User: The target is a three-helix bundle dimerization domain-containing protein from Nakamurella sp.: MQNVDATAHEAREIDEVMARLRERFPTVGAERIRGVVEEEHRAFDGRPIRDFVPVFVERAAIERLRRPAA

The starting binder is an antibody Fv: VH: QVQLQQSGPEDVKPGASVKISCKASGYSITSTLYVWNWVKQSPGKGLEWLAHILSSGRTTYNPSLKSRATLTVDKSSSTVYLELRSLTSEDSSVYYCARDDPEIFSIALEYWGQGTTVTVSS VL: DIVMTQTPSSLPVSLGDQASISCRSSQSVYDGRLGNLLEWYLQKPGQSPKLLIYKASTRASGVPDRFSGSGSGTDFTLKISRVEAEDLGIYYCFQWLNSPQTFGAGTKLELK

Modelled complex:
Amino acid sequence: MQNVDATAHEAREIDEVMARLRERFPTVGAERIRGVVEEEHRAFDGRPIRDFVPVFVERAAIERLRRPAA
Amino acid sequence: QVQLQQSGPEDVKPGASVKISCKASGYSITSTLYVWNWVKQSPGKGLEWLAHILSSGRTTYNPSLKSRATLTVDKSSSTVYLELRSLTSEDSSVYYCARDDPEIFSIALEYWGQGTTVTVSS
Amino acid sequence: DIVMTQTPSSLPVSLGDQASISCRSSQSVYDGRLGNLLEWYLQKPGQSPKLLIYKASTRASGVPDRFSGSGSGTDFTLKISRVEAEDLGIYYCFQWLNSPQTFGAGTKLELK
């Protein structure tokens, strides 16, 4: 049985990642931040230890957002 | 430049509880998610991972703790706490906190506290 | 639980020797996104552990290039090309692919 609370908890954590990235990259548009975060989040589908997913989504997104938009 | 400072040694009786603190100081990126860990080392023995807590409050415990531990985090003070309950002599150890470095793409334990000695004696 | 087996348990050396320490995991510690989730730590007498290598082969900041890590999946090696006095202590491998995260039992690098 899937734990719905764990999935909802992760979704809130990902929203918090986006909020922190808006603070860190104030000149980057919200749509670009969302797109980068969603793409990185999908890269961890099926990962068994979910606790660290928001950590790595944020760090991957920071790396991409430091570079100018392609 | 990040330093982790742990609370001082604890001498307690069997059945007691202790609460150990670990505070990060020095330069830190305040708007990021950190992974904090606790690691136990018994006298003359190796290292045992006990638990982690993320800045979000998300926690995972080693089953070896038998539900006798609680981790909490205070983001505003960059401090984490380990509470150990129902102590026995087997809990006599040095307890380390360790934290990751958000600038690397890993949760490797880059920063370590100085350790807190807990002695449980009757 | 993933069991991490280190060999040897004790490694006597002379200064200047090459040293090689093995770590084997009971199951793969490889993640397709993150690589090999295997780290090496050194604990010198009376000190906290210190990160040497992460992702099996990447040196942490400030770690001399005489330290190198290699391996993948279940078999990992830490090599020290020329042992110095400051390298003496206990080396631990560590995995964090699965919970509980686990250390090896340690390898003590000591003078002959």
């Amino acid at each position: 049985m899937q734990n719905v609370d764990a999935t909802a908890h992760e979704a809130r954590e990902i929203d918090e990642v986006m909020a922190r990235l808006r603070e860190r990259f104030p000149t980057v548009g919200a749509e670009r931040i969302r797109g980068v975060v969603e793409e990185e989040h999908r890269a961890f589908d099926g990962r068994p230890i979910r606790d660290f997913v928001p950590v790595f989504v944020e760090r991957a997104a920071i790396e991409r957002l430091r570079r100018p938009a392609a | 430049q990040v330093q982790l400072q742990q609370s001082g040694p604890e001498d307690v009786k069997p059945g007691a509880s202790v609460k150990i603190s670990c505070k990060a100081s020095g330069y830190s990126i305040t708007s990021t998610l950190y992974v904090w860990n606790w690691v136990k080392q018994s006298p003359g023995k190796g290292l045992e991972w006990l638990a982690h807590i993320l800045s979000s409050g998300r926690t995972t415990y080693n089953p070896s703790l038998k539900s006798r531990a609680t981790l909490t985090v205070d983001k505003s003070s960059s401090t984490v706490y380990l509470e150990l309950r129902s102590l026995t002599s087997e809990d006599s150890s040095v307890y380390y906190c360790a934290r990751d470095d958000p600038e690397i793409f890993s949760i490797a334990l880059e920063y370590w506290g100085q350790g807190t000695t807990v002695t449980v004696s009757s | 639980d993933i069991v991490m087996t280190q060999t040897p348990s004790s490694l006597p050396v002379s200064l200047g020797d090459q040293a090689s320490i093995s770590c084997r995991s009971s199951q793969s510690v490889y993640d397709g996104r993150l690589g090999n989730l295997l780290e090496w730590y050194l604990q010198k007498p009376g000190q906290s552990p210190k990160l040497l290598i992460y992702k099996a082969s990447t040196r942490a900041s400030g770690v001399p290039d005489r330290f190198s890590g290699s391996g993948s999946g279940t078999d990992f090696t830490l090599k020290i090309s020329r042992v110095e006095a400051e390298d003496l202590g206990i080396y631990y491998c560590f995995q964090w692919l699965n919970s509980p995260q686990t250390f090896g039992a340690g390898t003590k690098l000591e003078l002959k």

Where does it sit?

Advisor: On a mostly helical surface, where target Phe52, Pro54, Val55 and Phe56 form a hydrophobic patch amid charged residues such as Glu13, Arg47, Asp51, Glu58 and Arg59. All structures and binding effects here are computed, not measured. Numbering is sequential along each chain. Antibody residues carry VH or VL, and the rest are the target's. Each variant is compared with the reference, the best design so far.

User: What happens with VH Leu33 to Gln and VH Pro102 to Gln?

Advisor: The leucine rests on Pro54 and Val55, with a backbone hydrogen bond to Glu58, and the proline grazes Arg59. Predicted affinity is about the same, so the reference stays. VH Gln33 lies against Arg20 instead, perhaps offsetting the lost contacts, while VH Gln102 remains peripheral.

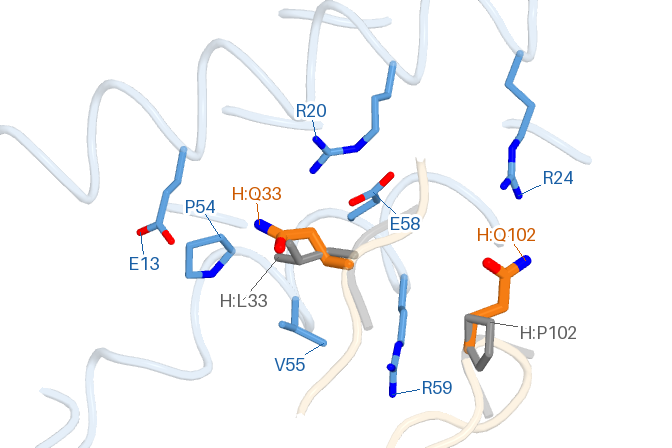
VH Leu33 to Gln and VH Pro102 to Gln near Arg20, Pro54, Val55 and Arg59, with old side chains gray, new ones orange and target residues blue. Only one of the repeated predictions is pictured each time, with dashes for its possible hydrogen bonds; only those that persist from model to model count as bonds in the text.

User: And VH Ile107 to Val?

Advisor: The isoleucine packs against Phe52 and Phe56. The mutation is predicted to strengthen binding, and this variant becomes the reference. Valine reaches the same two rings with one carbon fewer. It may fit more easily, though the contacts alone don't explain the gain.

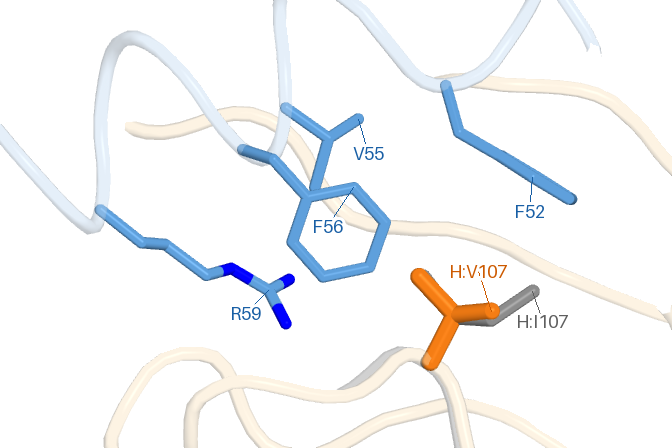
VH Ile107 to Val beside Phe52 and Phe56.

User: What about VH Leu54 to Val with VH Ser106 to Ala?

Advisor: The leucine covers Phe52 and Val55, and the serine's backbone hydrogen-bonds to Arg59. This pair comes out behind in the prediction. VH Ala106 keeps that bond, but VH Val54 no longer reaches Phe52, and VH Leu33 slips off Pro54 and Val55. Thinner hydrophobic packing is a plausible cause.

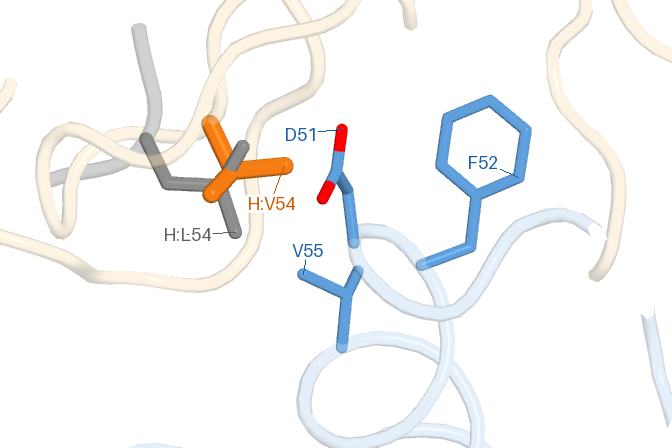
VH Leu54 to Val with Asp51, Phe52 and Val55.

User: How do VH Leu33 to Ser and VH Phe105 to Pro fare?

Advisor: In the current reference, the leucine touches Arg20, Pro54 and Val55, while the phenylalanine lies across Phe56, Arg59 and Ala60. Predicted affinity is far lower. VH Ser33 makes only a backbone bond to Glu58, VH Pro105 hardly meets the target, and VH His52 loses Asp51. Removing two large nonpolar side chains probably leaves the patch poorly covered, though their shares can't be separated.

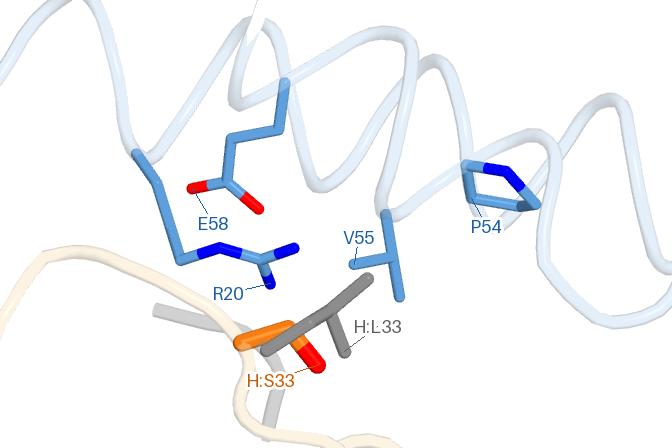
VH Leu33 to Ser near Arg20, Pro54, Val55 and Glu58.

User: What does VH Ile104 to Asp do?

Advisor: The isoleucine hydrogen-bonds to Arg59 through its backbone. The change is predicted to diminish binding. Aspartate makes no stable contact, despite the arginine's opposite charge. The original side chain may help hold the loop in a shape that presents its backbone to Arg59.

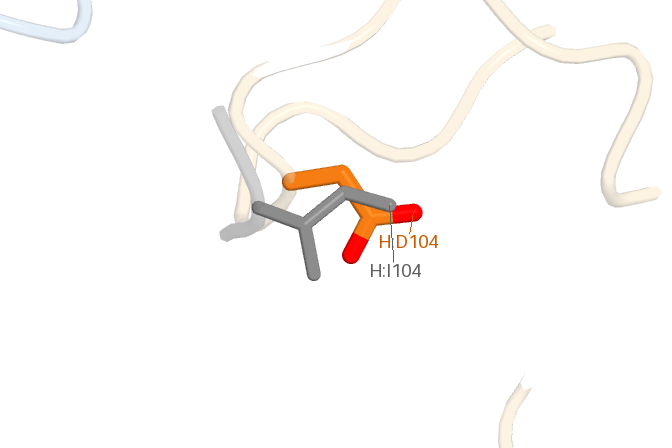
VH Ile104 to Asp, with no target residue near enough to draw.

User: Suppose VH Arg58 goes to Ser and VH Pro102 to Gln?

Advisor: The arginine forms salt bridges with Glu13 and Asp51, and the proline skims Arg59. The two designs come out about level in the prediction, leaving the reference in place. VH Ser58 hydrogen-bonds to His9, and VH Gln102 only brushes Arg24 and Arg59. Those bridges seem to add little, perhaps because water competes for the charges.

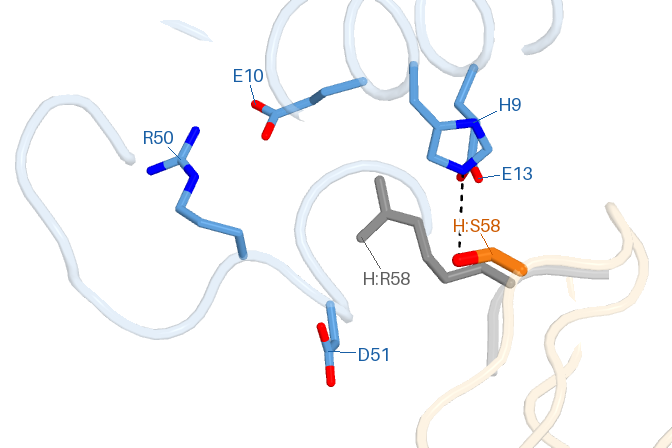
VH Arg58 to Ser among His9, Glu13 and Asp51.

User: What about VH Trp36 to Phe together with VL Asp31 to Glu?

Advisor: Neither has a steady target contact in this reference. The variant comes out ahead in the prediction and is the new reference. VL Glu31 forms a salt bridge with Arg47, VL Arg33 gains Ala43, and VL Leu34 gains Ile49. Glutamate's extra reach is a likely help, but VH Phe36, still out of contact, could contribute indirectly.

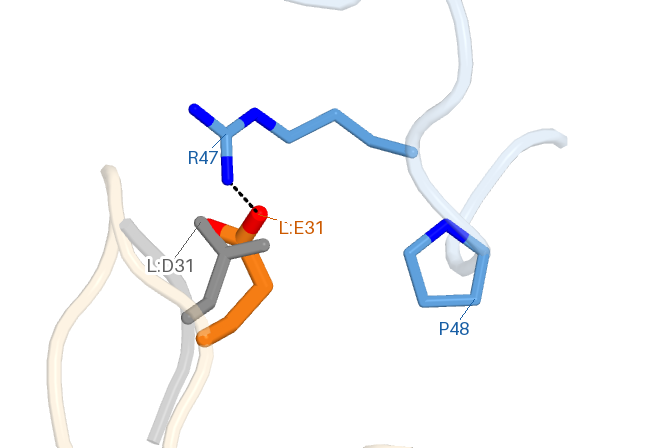
VL Asp31 to Glu beside Arg47 and Pro48.

User: And VH Arg58 to Gly on its own?

Advisor: Here the arginine leans on His9 and pairs with Glu13. Predicted affinity is essentially unchanged, and the mutation is not kept. Glycine merely grazes Glu13, and VH Asp101 loses its backbone bond to Arg59. With the whole side chain gone, this is more direct evidence that the arginine is dispensable.

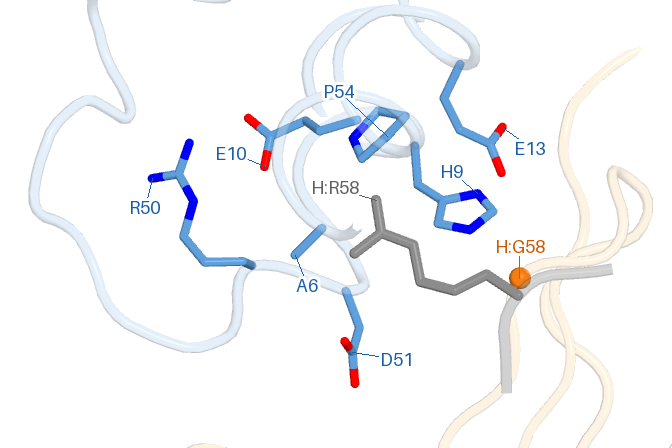
VH Arg58 to Gly near His9, Glu13 and Asp51.

User: What is the effect of VH Ser31 to Asp?

Advisor: The serine sits at the fringe, just brushing Arg20, Arg24 and Glu58. The prediction shows no real change in binding, so serine stays. Aspartate is similarly remote from Arg20 and Glu58, probably too far for its charge to matter.

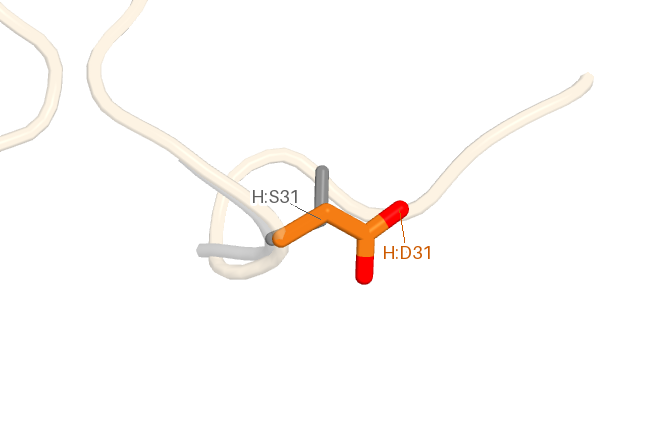
VH Ser31 to Asp, with no target residue within drawing range.

User: How about VH Arg58 to Lys plus VL Asn98 to Arg?

Advisor: The arginine contacts His9 and bridges to Glu13, while the asparagine scarcely meets Pro48. This variant ties with the reference in the prediction and is set aside. VH Lys58 keeps His9 and pairs with Asp51 instead, apparently an even trade. VL Arg98 finds no new partner.

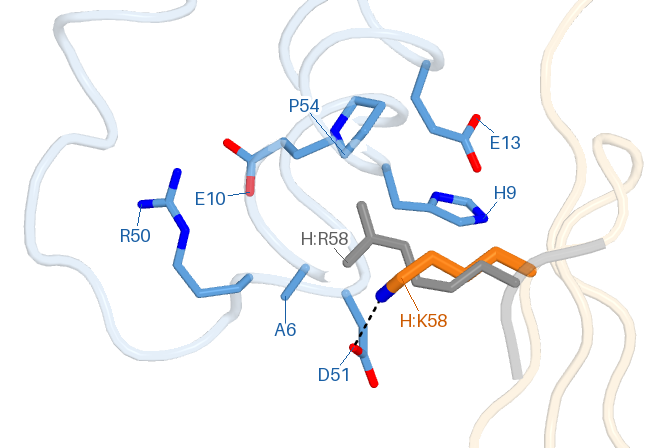
VH Arg58 to Lys with His9, Glu13 and Asp51.

User: What comes of VH Thr32 to Asp and VH Ser106 to Tyr?

Advisor: The threonine hydrogen-bonds to Glu58, and the serine's backbone to Arg59. Together the mutations are predicted to weaken binding. Both bonds disappear, and VH Leu33 leaves Pro54 and Val55. Aspartate may be repelled by Glu58, and tyrosine may be too bulky for this stretch of loop. Either could be responsible.

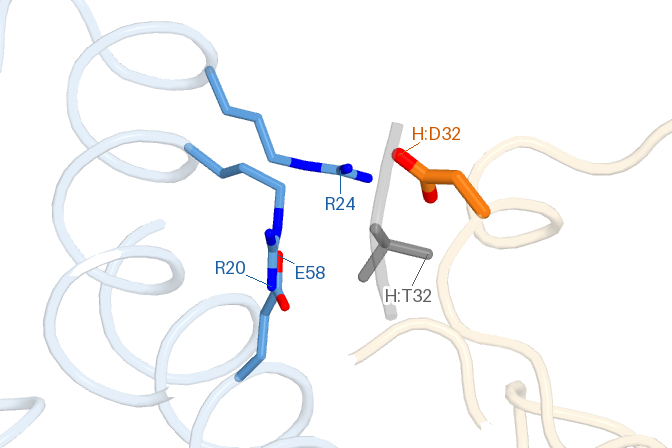
VH Thr32 to Asp near Arg20, Arg24 and Glu58.

User: And VH Phe105 to Tyr?

Advisor: That ring packs against Phe56, Arg59 and Ala60. Predicted affinity holds about steady, and the reference is retained. Tyrosine touches the same residues, suggesting that the ring does the work and the hydroxyl is simply tolerated.

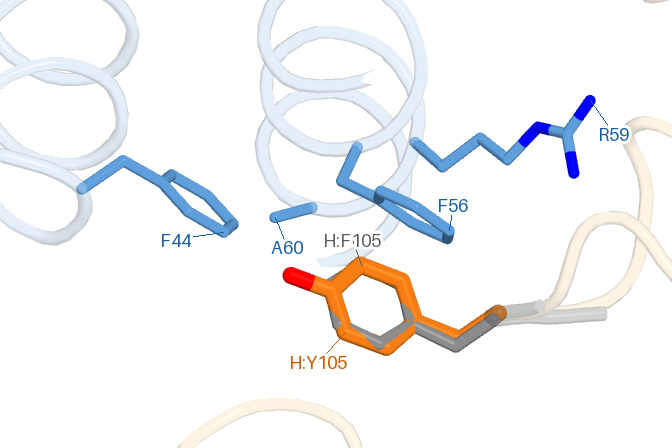
VH Phe105 to Tyr against Phe56, Arg59 and Ala60.

User: What if VH Leu54 goes to Gln and VH Asp100 to Gly?

Advisor: The leucine now rests on Val55, and the aspartate forms a salt bridge with Arg59. Predicted affinity is lower. VH Gln54 reaches Phe52 and the backbone of Asp51, but VH Gly100 makes no lasting contact. VH Glu103 takes up a bridge to Arg59, while VH Thr32 loses Glu58. The new contacts seem not to repay those lost, though neither mutation is isolated.

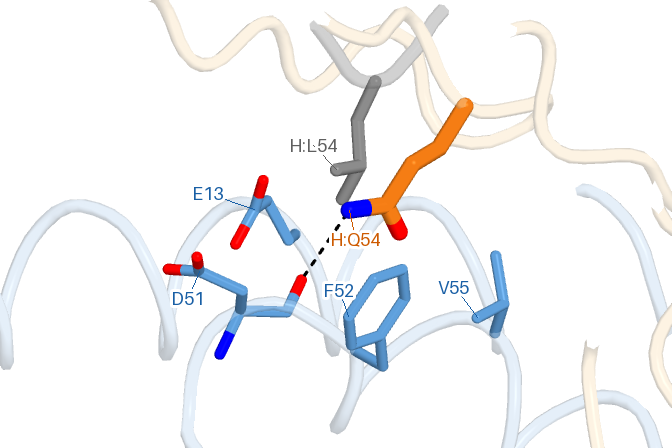
VH Leu54 to Gln beside Asp51, Phe52 and Val55.

User: How does VH Leu33 to Arg do alongside VH Thr60 to Lys?

Advisor: The leucine sits on Pro54 and Val55 with its backbone bonded to Glu58, and the threonine hydrogen-bonds to Asp51. The variant falls far behind in the prediction. VH Arg33 touches only Glu58, while VH Lys60 makes a salt bridge with Asp51. Since a variant with VH Gln33 holds level, lost leucine packing is unlikely to be the whole story. Positive charge near Arg20, or a long lysine crowding Asp51, may be costly.

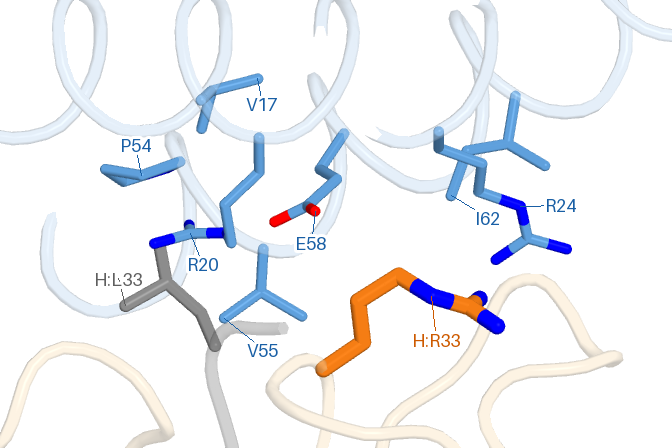
VH Leu33 to Arg among Arg20, Pro54, Val55 and Glu58.

User: What about VH Asp101 to Ser with VL Leu34 to Val?

Advisor: The aspartate's backbone bonds to Arg59, and the leucine contacts Phe44, Ile49 and Phe56. The pair is predicted to boost binding and is carried forward as the reference. VH Ser101 keeps the backbone bond, which evidently needs no acidic side chain. VL Val34 touches only Phe56, and VH Leu54 loses its packing on Val55, so the contacts don't account for the improvement.

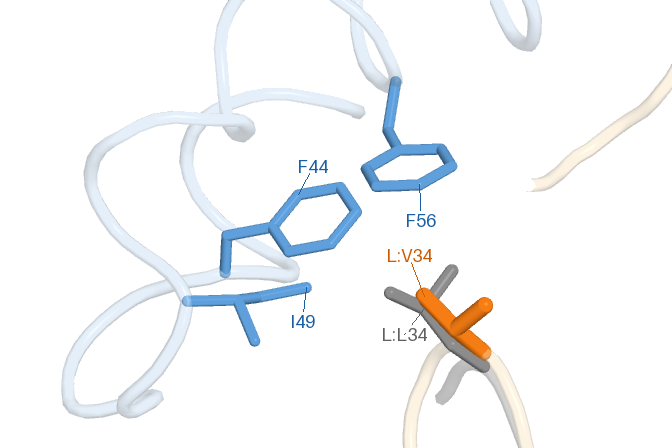
VL Leu34 to Val with Phe44, Ile49 and Phe56.

User: And VH Leu33 to Trp with VH Leu54 to Met?

Advisor: The first leucine packs against Pro54 and Val55, while the second now only skims Glu13, Asp51 and Val55. Binding is predicted to weaken. VH Trp33 keeps its partners and spreads onto Glu13, Glu16, Val17, Arg20 and Glu58. VH Met54 lies on Asp51, and VH Arg58 loses a bond to the backbone of Arg50. Covering charged groups with nonpolar bulk may cost more than the added contact returns.

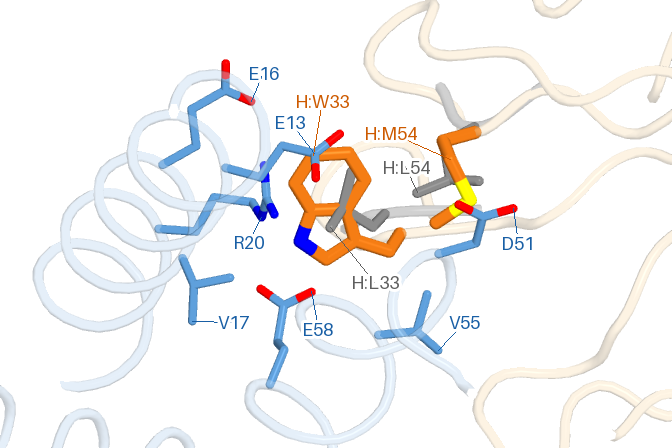
VH Leu33 to Trp and VH Leu54 to Met near Glu13, Arg20, Asp51 and Val55.

User: What happens with VH Val107 back to Ile, plus VL Asn98 to Gln?

Advisor: The valine packs against Phe52 and Phe56, and the asparagine has no stable contact. Predicted affinity is much the same, so the reference stands. Isoleucine meets the same rings, and VL Gln98 stays unengaged. Valine's earlier advantage may depend on the surrounding sequence or be masked by the second mutation.

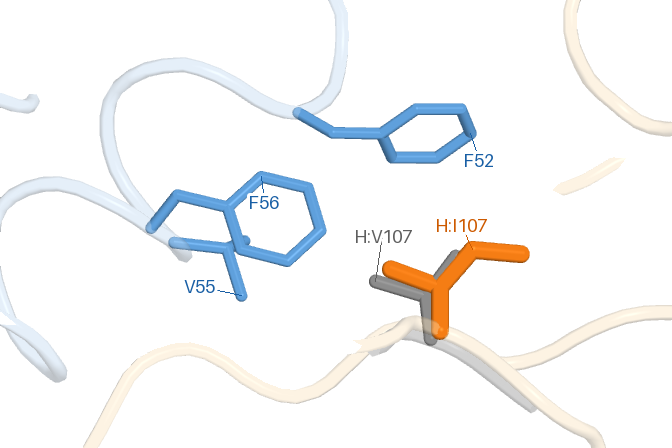
VH Val107 to Ile beside Phe52, Val55 and Phe56.

User: And VH Leu54 to Asp?

Advisor: The leucine only lightly touches Glu13, Asp51 and Val55. The variant comes out behind in the prediction. The binder shifts on the target, with VH Asp54 against Val55. VH His52 loses its hydrogen bond to Asp51, and VH Thr32 its bond to Glu58. A carboxylate probably sits badly between acidic neighbors and a hydrophobic patch.

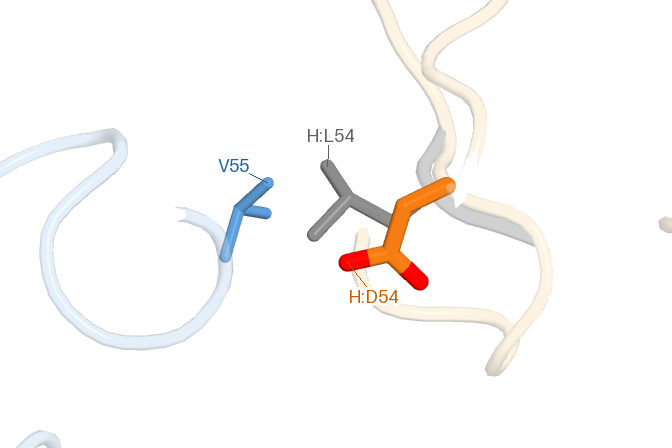
VH Leu54 to Asp beside Val55, with the old binder laid onto the new pose.

User: Which design is best overall?

Advisor: The one combining VH Trp36 to Phe, VH Asp101 to Ser, VH Ile107 to Val, VL Asp31 to Glu and VL Leu34 to Val. It comes out far ahead of the start in the prediction, with a confidently modelled interface: VH: QVQLQQSGPEDVKPGASVKISCKASGYSITSTLYVFNWVKQSPGKGLEWLAHILSSGRTTYNPSLKSRATLTVDKSSSTVYLELRSLTSEDSSVYYCARDSPEIFSVALEYWGQGTTVTVSS VL: DIVMTQTPSSLPVSLGDQASISCRSSQSVYEGRVGNLLEWYLQKPGQSPKLLIYKASTRASGVPDRFSGSGSGTDFTLKISRVEAEDLGIYYCFQWLNSPQTFGAGTKLELK

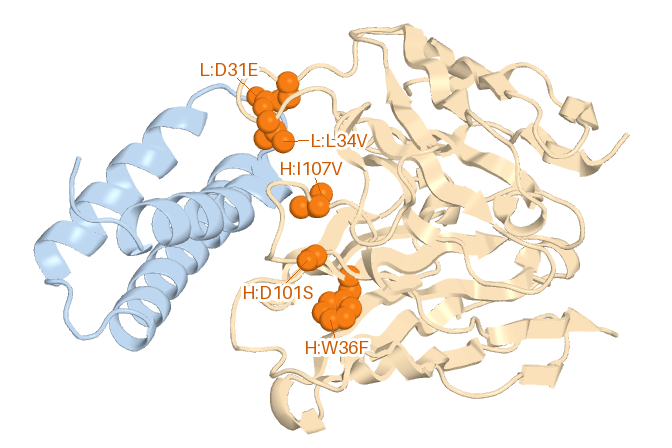
The whole final complex, with the target pale blue, the binder pale orange and side chains that differ from the start as orange spheres.

User: So what does this target want from a binder?

Advisor: The predictions favor nonpolar cover for Phe52 and Phe56, supplied by VH Val35, VH Val107, VL Val34 and VL Trp96, plus an aromatic ring at VH 105, either Phe or Tyr. Leucine suits VH 33, over Pro54 and Val55, and every variant replacing VH Leu54 falls behind.

Around that core, the favored design holds Arg59 with VH Asp100 and the backbone of VH 101, 104 and 106. VH His52 and VH Thr60 hydrogen-bond to Asp51, and VH Thr32 to Glu58, while VL Glu31 pairs with Arg47 and VL Arg33 with Glu40. VH 31, VH 58, VH 102 and VL 98 appear tolerant.

The predictions argue against aspartate at VH 54 or VH 104. On the less certain evidence of paired mutations, they also disfavor Ser, Arg or Trp at VH 33, proline at VH 105, lysine at VH 60, aspartate at VH 32, glycine at VH 100 and replacing VH Ser106. They reward a well-fitted hydrophobic core and preserved hydrogen bonds more reliably than added bulk or charge.